# One Surface, One Small Binder: A Walk Through the Substitutions

Let's begin with the surface that the binder covers. It is a patch on an ABC transporter ATP-binding protein from Tissierellia, the kind of protein that uses ATP to power transport across a membrane; the sequence shown may be one domain of it. The patch mixes greasy side chains, several positive charges and stretches of exposed backbone.

Target: MEKVFEIKDLKFKDILDIPSLTFYNGIASIVGKSGSGKTTLMLALNKMITPTSGDVYYNGENIKAMDPVKLRRKVVMLGQQPIIFPGNVRDNLNQGLKFAKKELADDKKLRELLDYVELDKDLEDDPSDFSGGEKQRIAIARVIAMEPDVYLLDEPSSALDSELANNTIEKISQLAKEKDQTIIMVTHSDEIAKNISDNIVVIDEGRVIKGE

The binder is a minibinder of 69 residues, built from short helices.

Starting binder: MKKIDKETKEVLLEAMQIFSGALDKEQLEEILDSLKESGDIDKALEKLSEEVDPEDVEVVREILKSFLE

Computed backbone of the complex, before any changes:
């Protein structure tokens, strides 16, 4: 099944007005000017906002009828601001699994995750004083550990330099393809969007102008 | 209990999106408003407890405590 999200007649306040949009399995980027509604559209996909009208379908099911906890366990969002919980690197990497009441990853898996995001830190380190880029890589690794069906990435490279951002996003993209996971990403970087995306959706003033 | 400024609210919204799954944005804002007024997490979660399984409410409580206590 190729369709992951299907949007029909979606309106949200004066921010979104999208008659039709489909996201397929694979890697999609949402691009547009600041204030165009990119992040708001992403929030609609996992029920973080309630549309004024219209419908969103996830794998053929209207998300209005879905248990939001079950949806958000499968459709996991990584926001712009890196989140660090109290505790060490090990604790932070496992925090998503802990809240989902799943078996925690062992140290071997956690070290593999750190290698994926190119973070040269020990599992016992205290991340509270890490740089913004280091905290962002912890946040990315933590979401990877949750093994979602869909990643919703909101400006995932904003705290990273361009070379590290390109490499990290490419690694996540390769992993998602290998595991048949979907990525929907909001980015200001035309270079990243063109390099990795199967589809590019252009949004302007709350309307899809390309990529329907 | 720590003061809920704009930065703390943004951190909590992000954490709830990723880890709880029980709240949308409007529900979180209502909970934070109630908590700011009452200072009582149990009272702030009262409405959510009527709609959501106890285990998921406990995840929300743990997140609130992690960033507000």
């Amino acid at each position: 099944m190729e369709k992951v999200f299907e949007i029909k007649d979606l309106k949200f306040k004066d921010i979104l007005d999208i008659p039709s949009l489909t996201f397929y399995n694979g890697i999609a980027s949402i691009v547009g000017k600041s204030g165009s509604g990119k992040t708001t559209l992403m929030l609609a996909l996992n029920k973080m906002i309630t549309p004024t009208s219209g419908d969103v379908y996830y794998n053929g099911e209207n998300i209005k009828a879905m248990d939001p906890v079950k949806l958000r366990r499968k459709v996991v969002m990584l926001g712009q601001q890196p989140i660090i919980f109290p505790g060490n690197v090990r604790d932070n990497l496992n925090q998503g699994l802990k809240f989902a009441k799943k078996e925690l990853a062992d140290d071997k898996k956690l070290r593999e995750l750190l290698d994926y995001v190119e973070l040269d830190k020990d599992l016992e380190d205290d991340p509270s004083d890490f740089s913004g880029g280091e905290k962002q890589r912890i946040a990315i690794a933590r979401v990877i550990a949750m093994e979602p069906d869909v990643y919703l990435l909101d400006e995932p490279s904003s705290a990273l330099d361009s070379e590290l951002a390109n490499n990290t996003i490419e690694k996540i993209s390769q992993l998602a393809k290998e595991k048949d996971q979907t990525i929907i990403m909001v980015t200001h970087s035309d270079e990243i969007a063109k390099n990795i995306s199967d589809n590019i959706v252009v949004i302007d003033e709350g309307r899809v102008i390309k990529g329907e | 209990m720590k003061k809920i400024d704009k930065e703390t609210k943004e951190v909590l919204l992000e954490a709830m999106q990723i880890f709880s799954g029980a709240l949308d944005k409007e529900q979180l804002e209502e909970i934070l408003d109630s908590l700011k007024e009452s200072g009582d997490i149990d009272k702030a979660l009262e409405k959510l407890s009527e709609e959501v399984d106890p285990e998921d409410v406990e995840v929300v409580r743990e997140i609130l405590k992690s960033f507000l206590e």

Two binder helices do most of the work. On helix 1, Glu14 hydrogen-bonds through its side chain to the backbone of the target's Gly79, and Phe19 sits among Phe85, Gln95, Gly96, Phe99 and Arg142. On helix 4, Val59, Glu62 and Ile63 meet the target's Phe99, while Phe67 meets Ile83 and Phe85. The loop after helix 1 offers backbone hydrogen bonds to Arg72 and Arg73.

Every structure here, and every call of tighter or weaker binding, is computed; none has been checked by experiment. Each trial is compared with the parent sequence, meaning the best design so far.

## Trial 1: Ile63 to Val

The complex between the target and the Ile63 to Val variant is predicted to bind far less tightly than the parent sequence, which stays as it was. In the parent, Ile63 on helix 4 rests against the target's Phe99. Valine is also greasy but slightly smaller, so it may fill that space less well. No reliable placement emerges for the variant, and the contacts alone don't explain so large a drop.

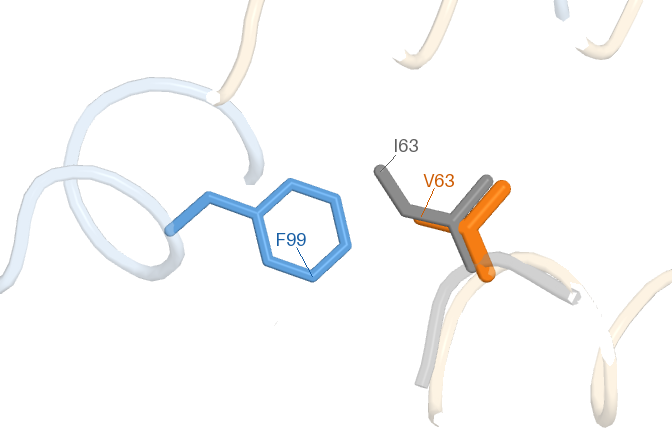
Ile63 to Val, with the variant laid onto the parent's pose: old side chain gray, new one orange, the target's Phe99 blue. Each close-up shows one of several predicted models, with close polar atoms joined by dashes; some don't hold up in repeat predictions, and the text doesn't count them.

## Trial 2: Glu7 to Asp

Swapping in Asp7 is predicted to leave the binder about as good as before, so the parent sequence stays. Glu7 lies early on helix 1, where it only grazes the target's Gln81. Aspartate keeps the negative charge on a shorter side chain and makes no lasting contact. Little was resting on this residue, which probably explains the small effect.

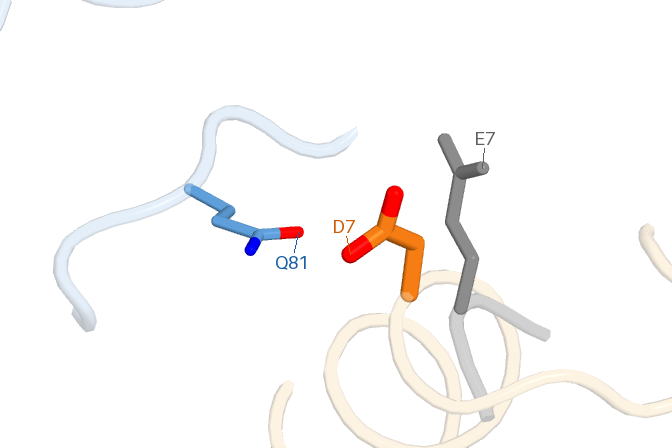
Glu7 to Asp, near the target's Gln81.

## Trial 3: Phe19 to Tyr

Effect on affinity, Phe19 to Tyr: none expected, and the parent sequence is kept. Phe19, near the end of helix 1, packs in the aromatic and arginine-lined site, and its backbone hydrogen-bonds to the target's Arg73. Tyr19 keeps the contacts with Phe85, Gly96, Phe99 and Arg142 and adds a hydrogen bond to Arg142. It loses Gln95 and the backbone bond to Arg73. Those gains and losses plausibly cancel.

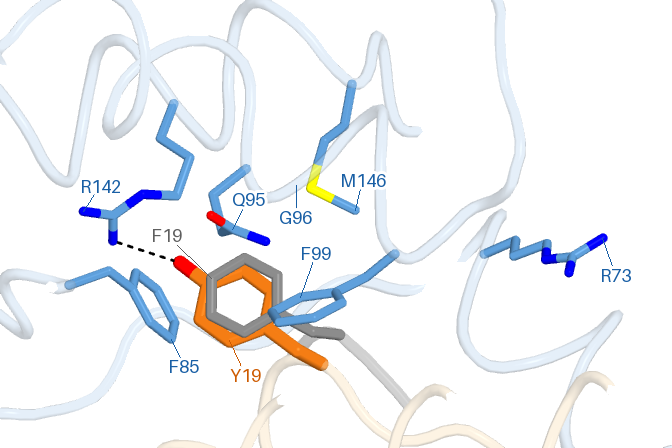
Phe19 to Tyr, among the target's Phe85, Phe99, Arg142 and neighboring residues.

## Trial 4: Gln17 to Tyr and Phe19 to Trp

In the variant carrying Tyr17 and Trp19, the binder's hold on the target is predicted to be essentially unchanged, and neither substitution is carried forward. Gln17 on helix 1 touches the target's Met48 and Met77; Tyr17 keeps both and reaches Leu43. Trp19, though, keeps only Phe99 from the wide set of contacts Phe19 had. Perhaps the larger ring fits that site less well while Tyr17 makes up for it, but the pair was tried together, so this can't be separated.

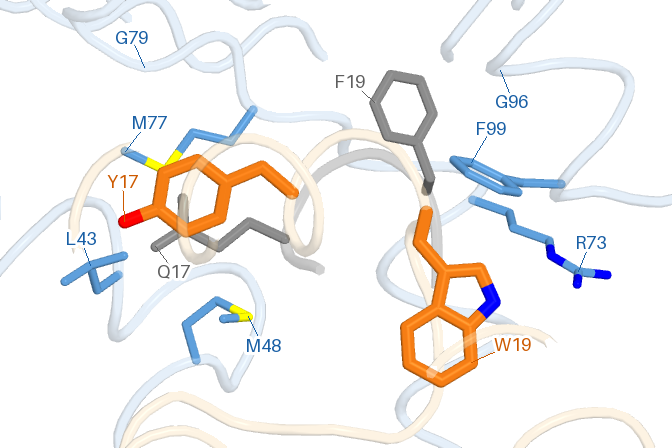
Gln17 to Tyr and Phe19 to Trp, with the target's Leu43, Met48, Met77 and Phe99 among the residues drawn.

## Trial 5: Glu14 to Tyr and Asp56 to Glu

The complex between the target and the Tyr14, Glu56 variant is expected to bind far less tightly than the parent sequence, which remains in place. Glu14 faces the target's Gly79 and Ile83 and bonds to the Gly79 backbone. Asp56, on helix 4, has only slight contact with Val69 and Lys101. The model doesn't settle on a binding position for the variant. Tyrosine's bulk and lost charge may disturb the Gly79 contact, but the blame can't be assigned to either substitution.

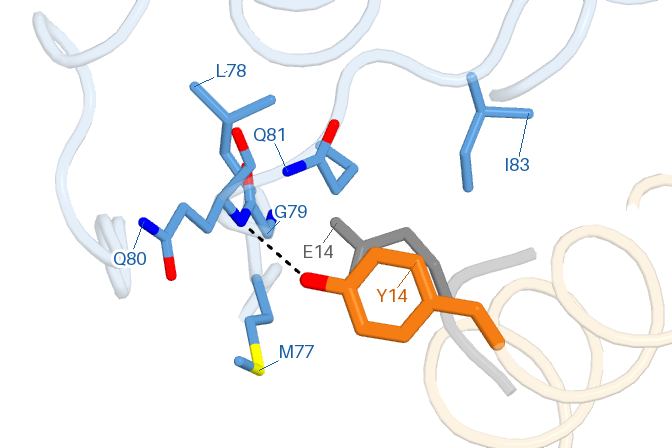
Glu14 to Tyr, beside the target's Gly79, Gln80, Gln81 and Ile83.

## Trial 6: Gly21 to Ser

Swapping in Ser21 is predicted to leave the binder a stronger binder of the target, and Ser21 joins the parent sequence. Gly21 sits in the loop after helix 1, its backbone hydrogen-bonded to the target's Arg72. Ser21 keeps that bond, pairs backbone to backbone with Val69 and packs against it. Glu14 now bonds to the backbones of Gln80 and Gln81, while Phe19 loses its backbone bond to Arg73. A small side chain where there was none probably helps by touching Val69.

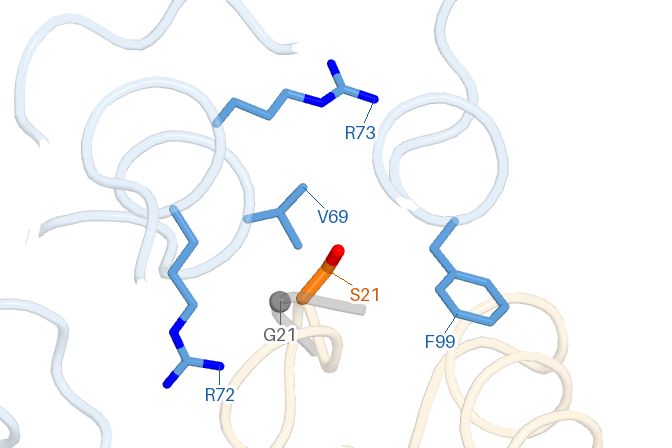
Gly21 to Ser, near the target's Val69, Arg72, Arg73 and Phe99.

## Trial 7: Glu14 to Asn and Phe19 to Leu

Effect on affinity, Glu14 to Asn with Phe19 to Leu: strongly detrimental, by prediction, so the parent sequence holds. Glu14 is bonding to the Gln80 and Gln81 backbones, although its negative charge lies close to the target's Asp154. Phe19 packs on Phe85, Gly96, Phe99 and Arg142. The variant has no dependable modelled position. Asparagine is shorter and leucine lacks an aromatic ring, so either could cost contact; the trial doesn't say which matters.

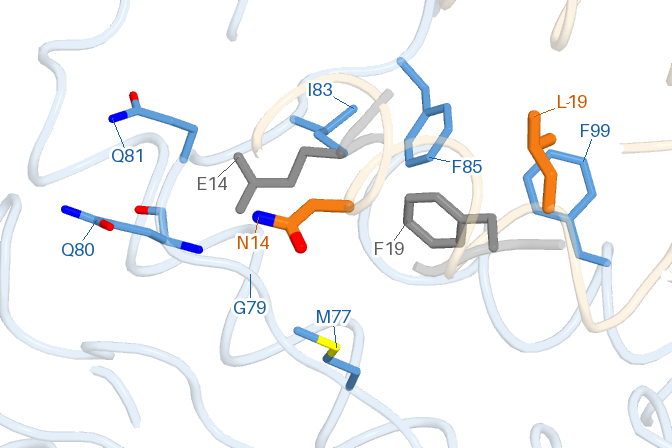
Glu14 to Asn and Phe19 to Leu, with the target's Gly79, Gln81, Phe85 and Phe99 among the residues drawn.

## Trial 8: Val11 to Ile and Ser21 to Pro

In the variant carrying Ile11 and Pro21, the binder's hold on the target is computed to be about the same, and the parent sequence keeps Val11 and Ser21. Val11, on helix 1, lightly meets the target's Ile83, and Ile11 does little more. Pro21 loses the backbone pairing with Val69 but still packs there, adds contact with Arg72 and keeps its backbone bond to Arg72. That retained contact may offset the loss.

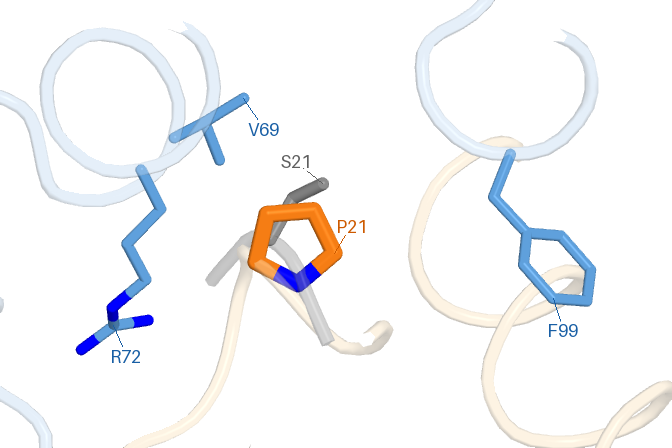
Ser21 to Pro, near the target's Val69, Arg72 and Phe99.

## Trial 9: Gln17 to Met

The complex between the target and the Gln17 to Met variant is predicted to bind more tightly than the parent sequence, and Met17 is carried forward. In the current parent, Gln17 lies against the target's Met48, and Met17 occupies the same place. A flexible, nonpolar side chain probably suits a methionine neighbor better than a polar amide does. Phe19 also picks up Ile83, while a few contacts elsewhere are lost.

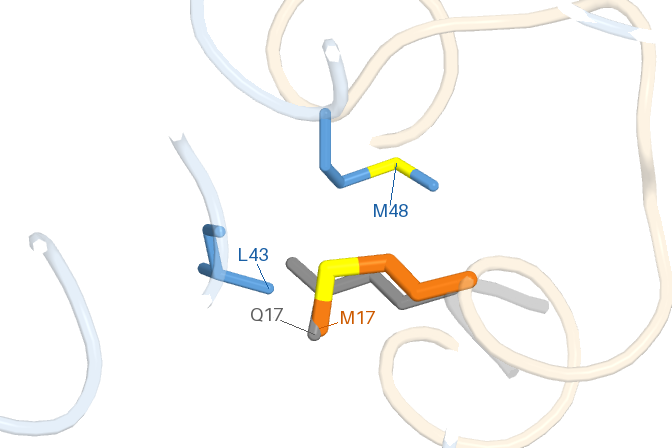
Gln17 to Met, facing the target's Leu43 and Met48.

## Trial 10: Ser20 to Met

Swapping in Met20 is predicted to leave the binder a far weaker binder of the target, so Ser20 stays. Ser20 is in the loop just after helix 1, with only light contact with the target's Arg72. The model finds no trustworthy position for the variant. Methionine is much larger and nonpolar, and may simply not fit beside the arginines here.

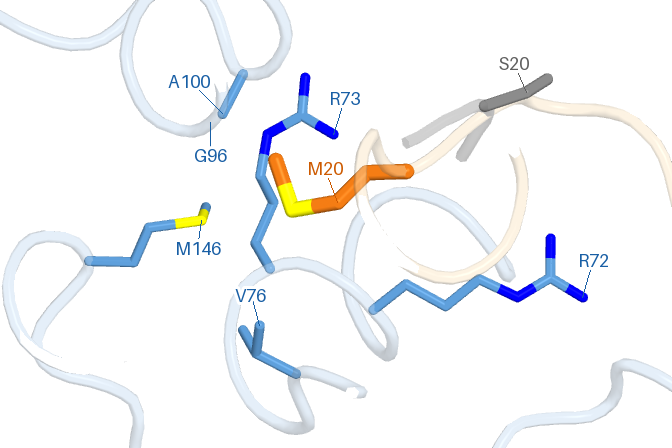
Ser20 to Met, with the variant laid onto the parent's pose, near the target's Arg72, Arg73 and Gly96.

## Trial 11: Val11 to Ile and Glu14 to Arg

Effect on affinity, Val11 to Ile with Glu14 to Arg: detrimental, by prediction, and the parent sequence is unchanged. Ile11 remains a marginal contact. Glu14 had been bonding to the Gln80 and Gln81 backbones; Arg14 keeps no lasting contact at all. Reversing the charge removes the clash with Asp154, yet the long, positive side chain seems unable to replace those bonds. The substitutions came together, so this reading stays tentative.

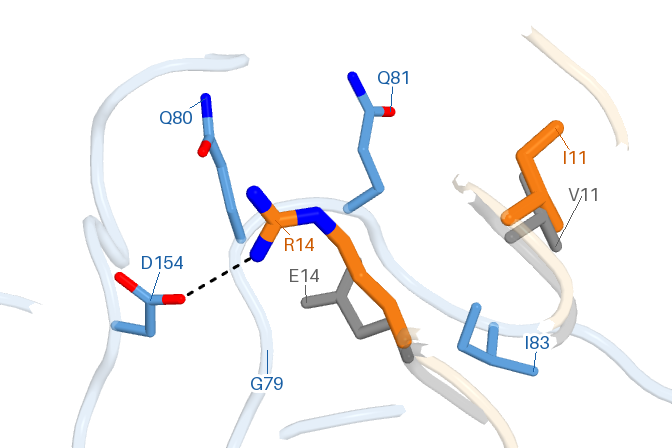
Val11 to Ile and Glu14 to Arg, near the target's Gly79, Gln81, Ile83 and Asp154.

## Trial 12: Glu14 to Gln and Ile18 to Glu

In the variant carrying Gln14 and Glu18, the binder's hold on the target is predicted to be stronger, and both substitutions enter the parent sequence. Gln14 still bonds to the Gln81 backbone, touches Gly79, Gln81 and Ile83, and no longer sets a negative charge near Asp154. Ile18, also on helix 1, had only loose contacts; Glu18 packs on Met77 and Leu78 and bonds to the Gly79 backbone. Polar side chains seem to suit this exposed backbone, though the two contributions can't be divided.

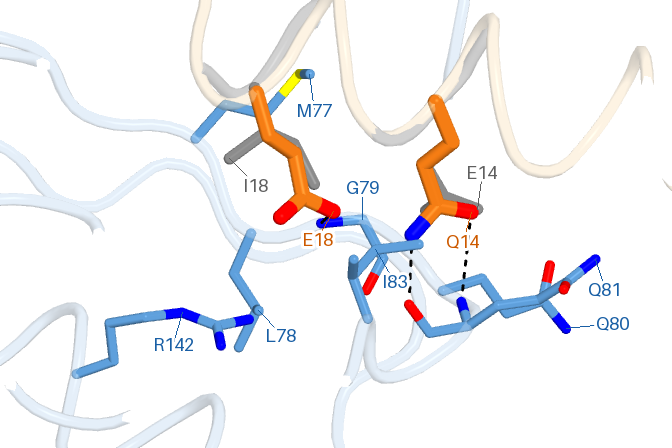
Glu14 to Gln and Ile18 to Glu, along the target's Met77, Leu78, Gly79 and Gln81.

## Trial 13: Phe19 to His and Arg61 to Glu

The complex between the target and the His19, Glu61 variant is expected to bind about as tightly as the parent sequence, which is retained. His19 keeps Phe85 and Phe99 but gives up Ile83, Gly96 and Arg142. Position 61, on helix 4, has no lasting target contact with either residue. Nearby, Glu58 gains a salt bridge with the target's Lys101, which may help balance the loss.

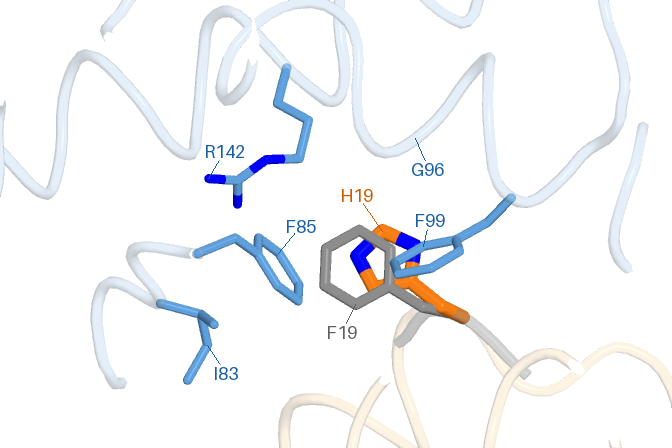
Phe19 to His, among the target's Ile83, Phe85, Phe99 and Arg142.

## Trial 14: Phe67 to Ile

Swapping in Ile67 is predicted to leave the binder a far weaker binder of the target, so Phe67 stays. Near the end of helix 4, Phe67 packs on the target's Ile83, Ile84 and Phe85. Ile67 holds none of them. It is greasy too, but smaller and not aromatic, and probably can't fill the same space. New contacts from Met17 and Glu18 don't make up the difference.

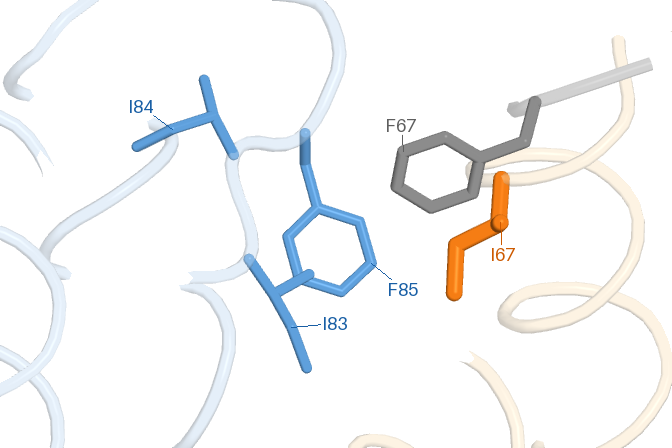
Phe67 to Ile, beside the target's Ile83, Ile84 and Phe85.

## Trial 15: Phe19 to His

Effect on affinity, Phe19 to His alone: none expected, and the parent sequence keeps Phe19. His19 again holds Phe85 and Phe99 and loses Ile83, Gly96 and Arg142, while Ser21 regains its backbone pairing with Val69. The remaining aromatic contact may be enough to hold the position.

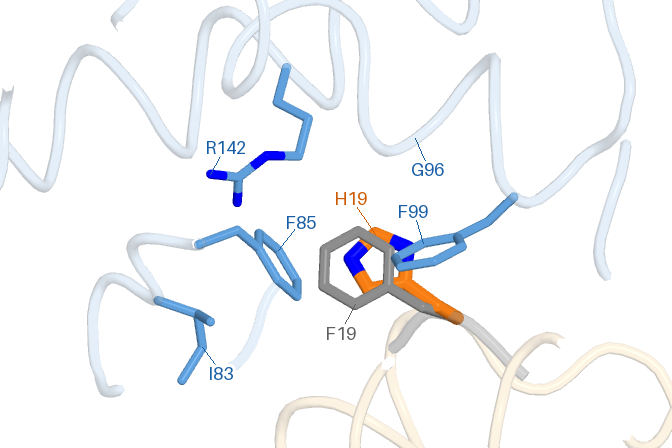
Phe19 to His on its own, among the target's Ile83, Phe85, Phe99 and Arg142.

## The Design That Comes Out on Top

The overall best is the variant from trial 12, carrying Gln14, Met17, Glu18 and Ser21. It is predicted to bind far more strongly than the starting binder.

Final binder: MKKIDKETKEVLLQAMMEFSSALDKEQLEEILDSLKESGDIDKALEKLSEEVDPEDVEVVREILKSFLE

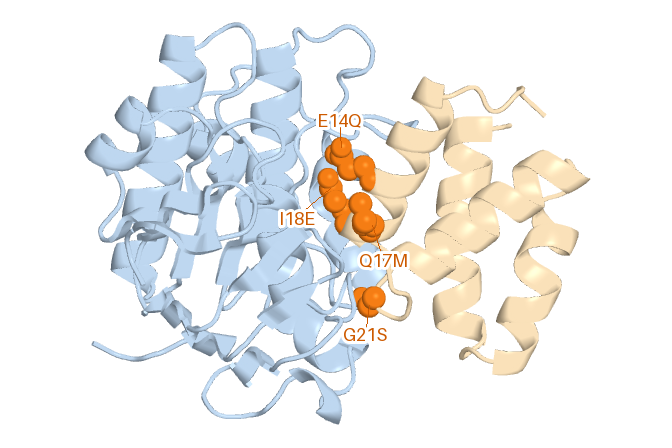
The whole final complex, target pale blue and binder pale orange, with the side chains that differ from the start as orange spheres.

## What This Target Wants from a Binder

The predictions favor a greasy anchor on helix 4. Phe67 should stay aromatic and large against Ile83, Ile84 and Phe85, and Ile63 should stay as it is against Phe99, since even valine is predicted to cost dearly.

Position 19 accepts Phe, Tyr or His at similar predicted strength. Trp and Leu were tried only in company, so leucine is a risk rather than a proven fault.

Along the target's Gly79 to Gln81 backbone, the predictions favor polar side chains that can hydrogen-bond: Gln14 and Glu18, credited as a pair. Tyr, Asn and Arg at position 14 all came with weaker predictions, each alongside another substitution. At position 17, methionine suits Met48; tyrosine showed no gain, but only beside Trp19.

In the loop, a small Ser21 is favored over glycine, with proline about equal when paired with Ile11. Position 20 is best kept small, because methionine there is predicted to be very costly.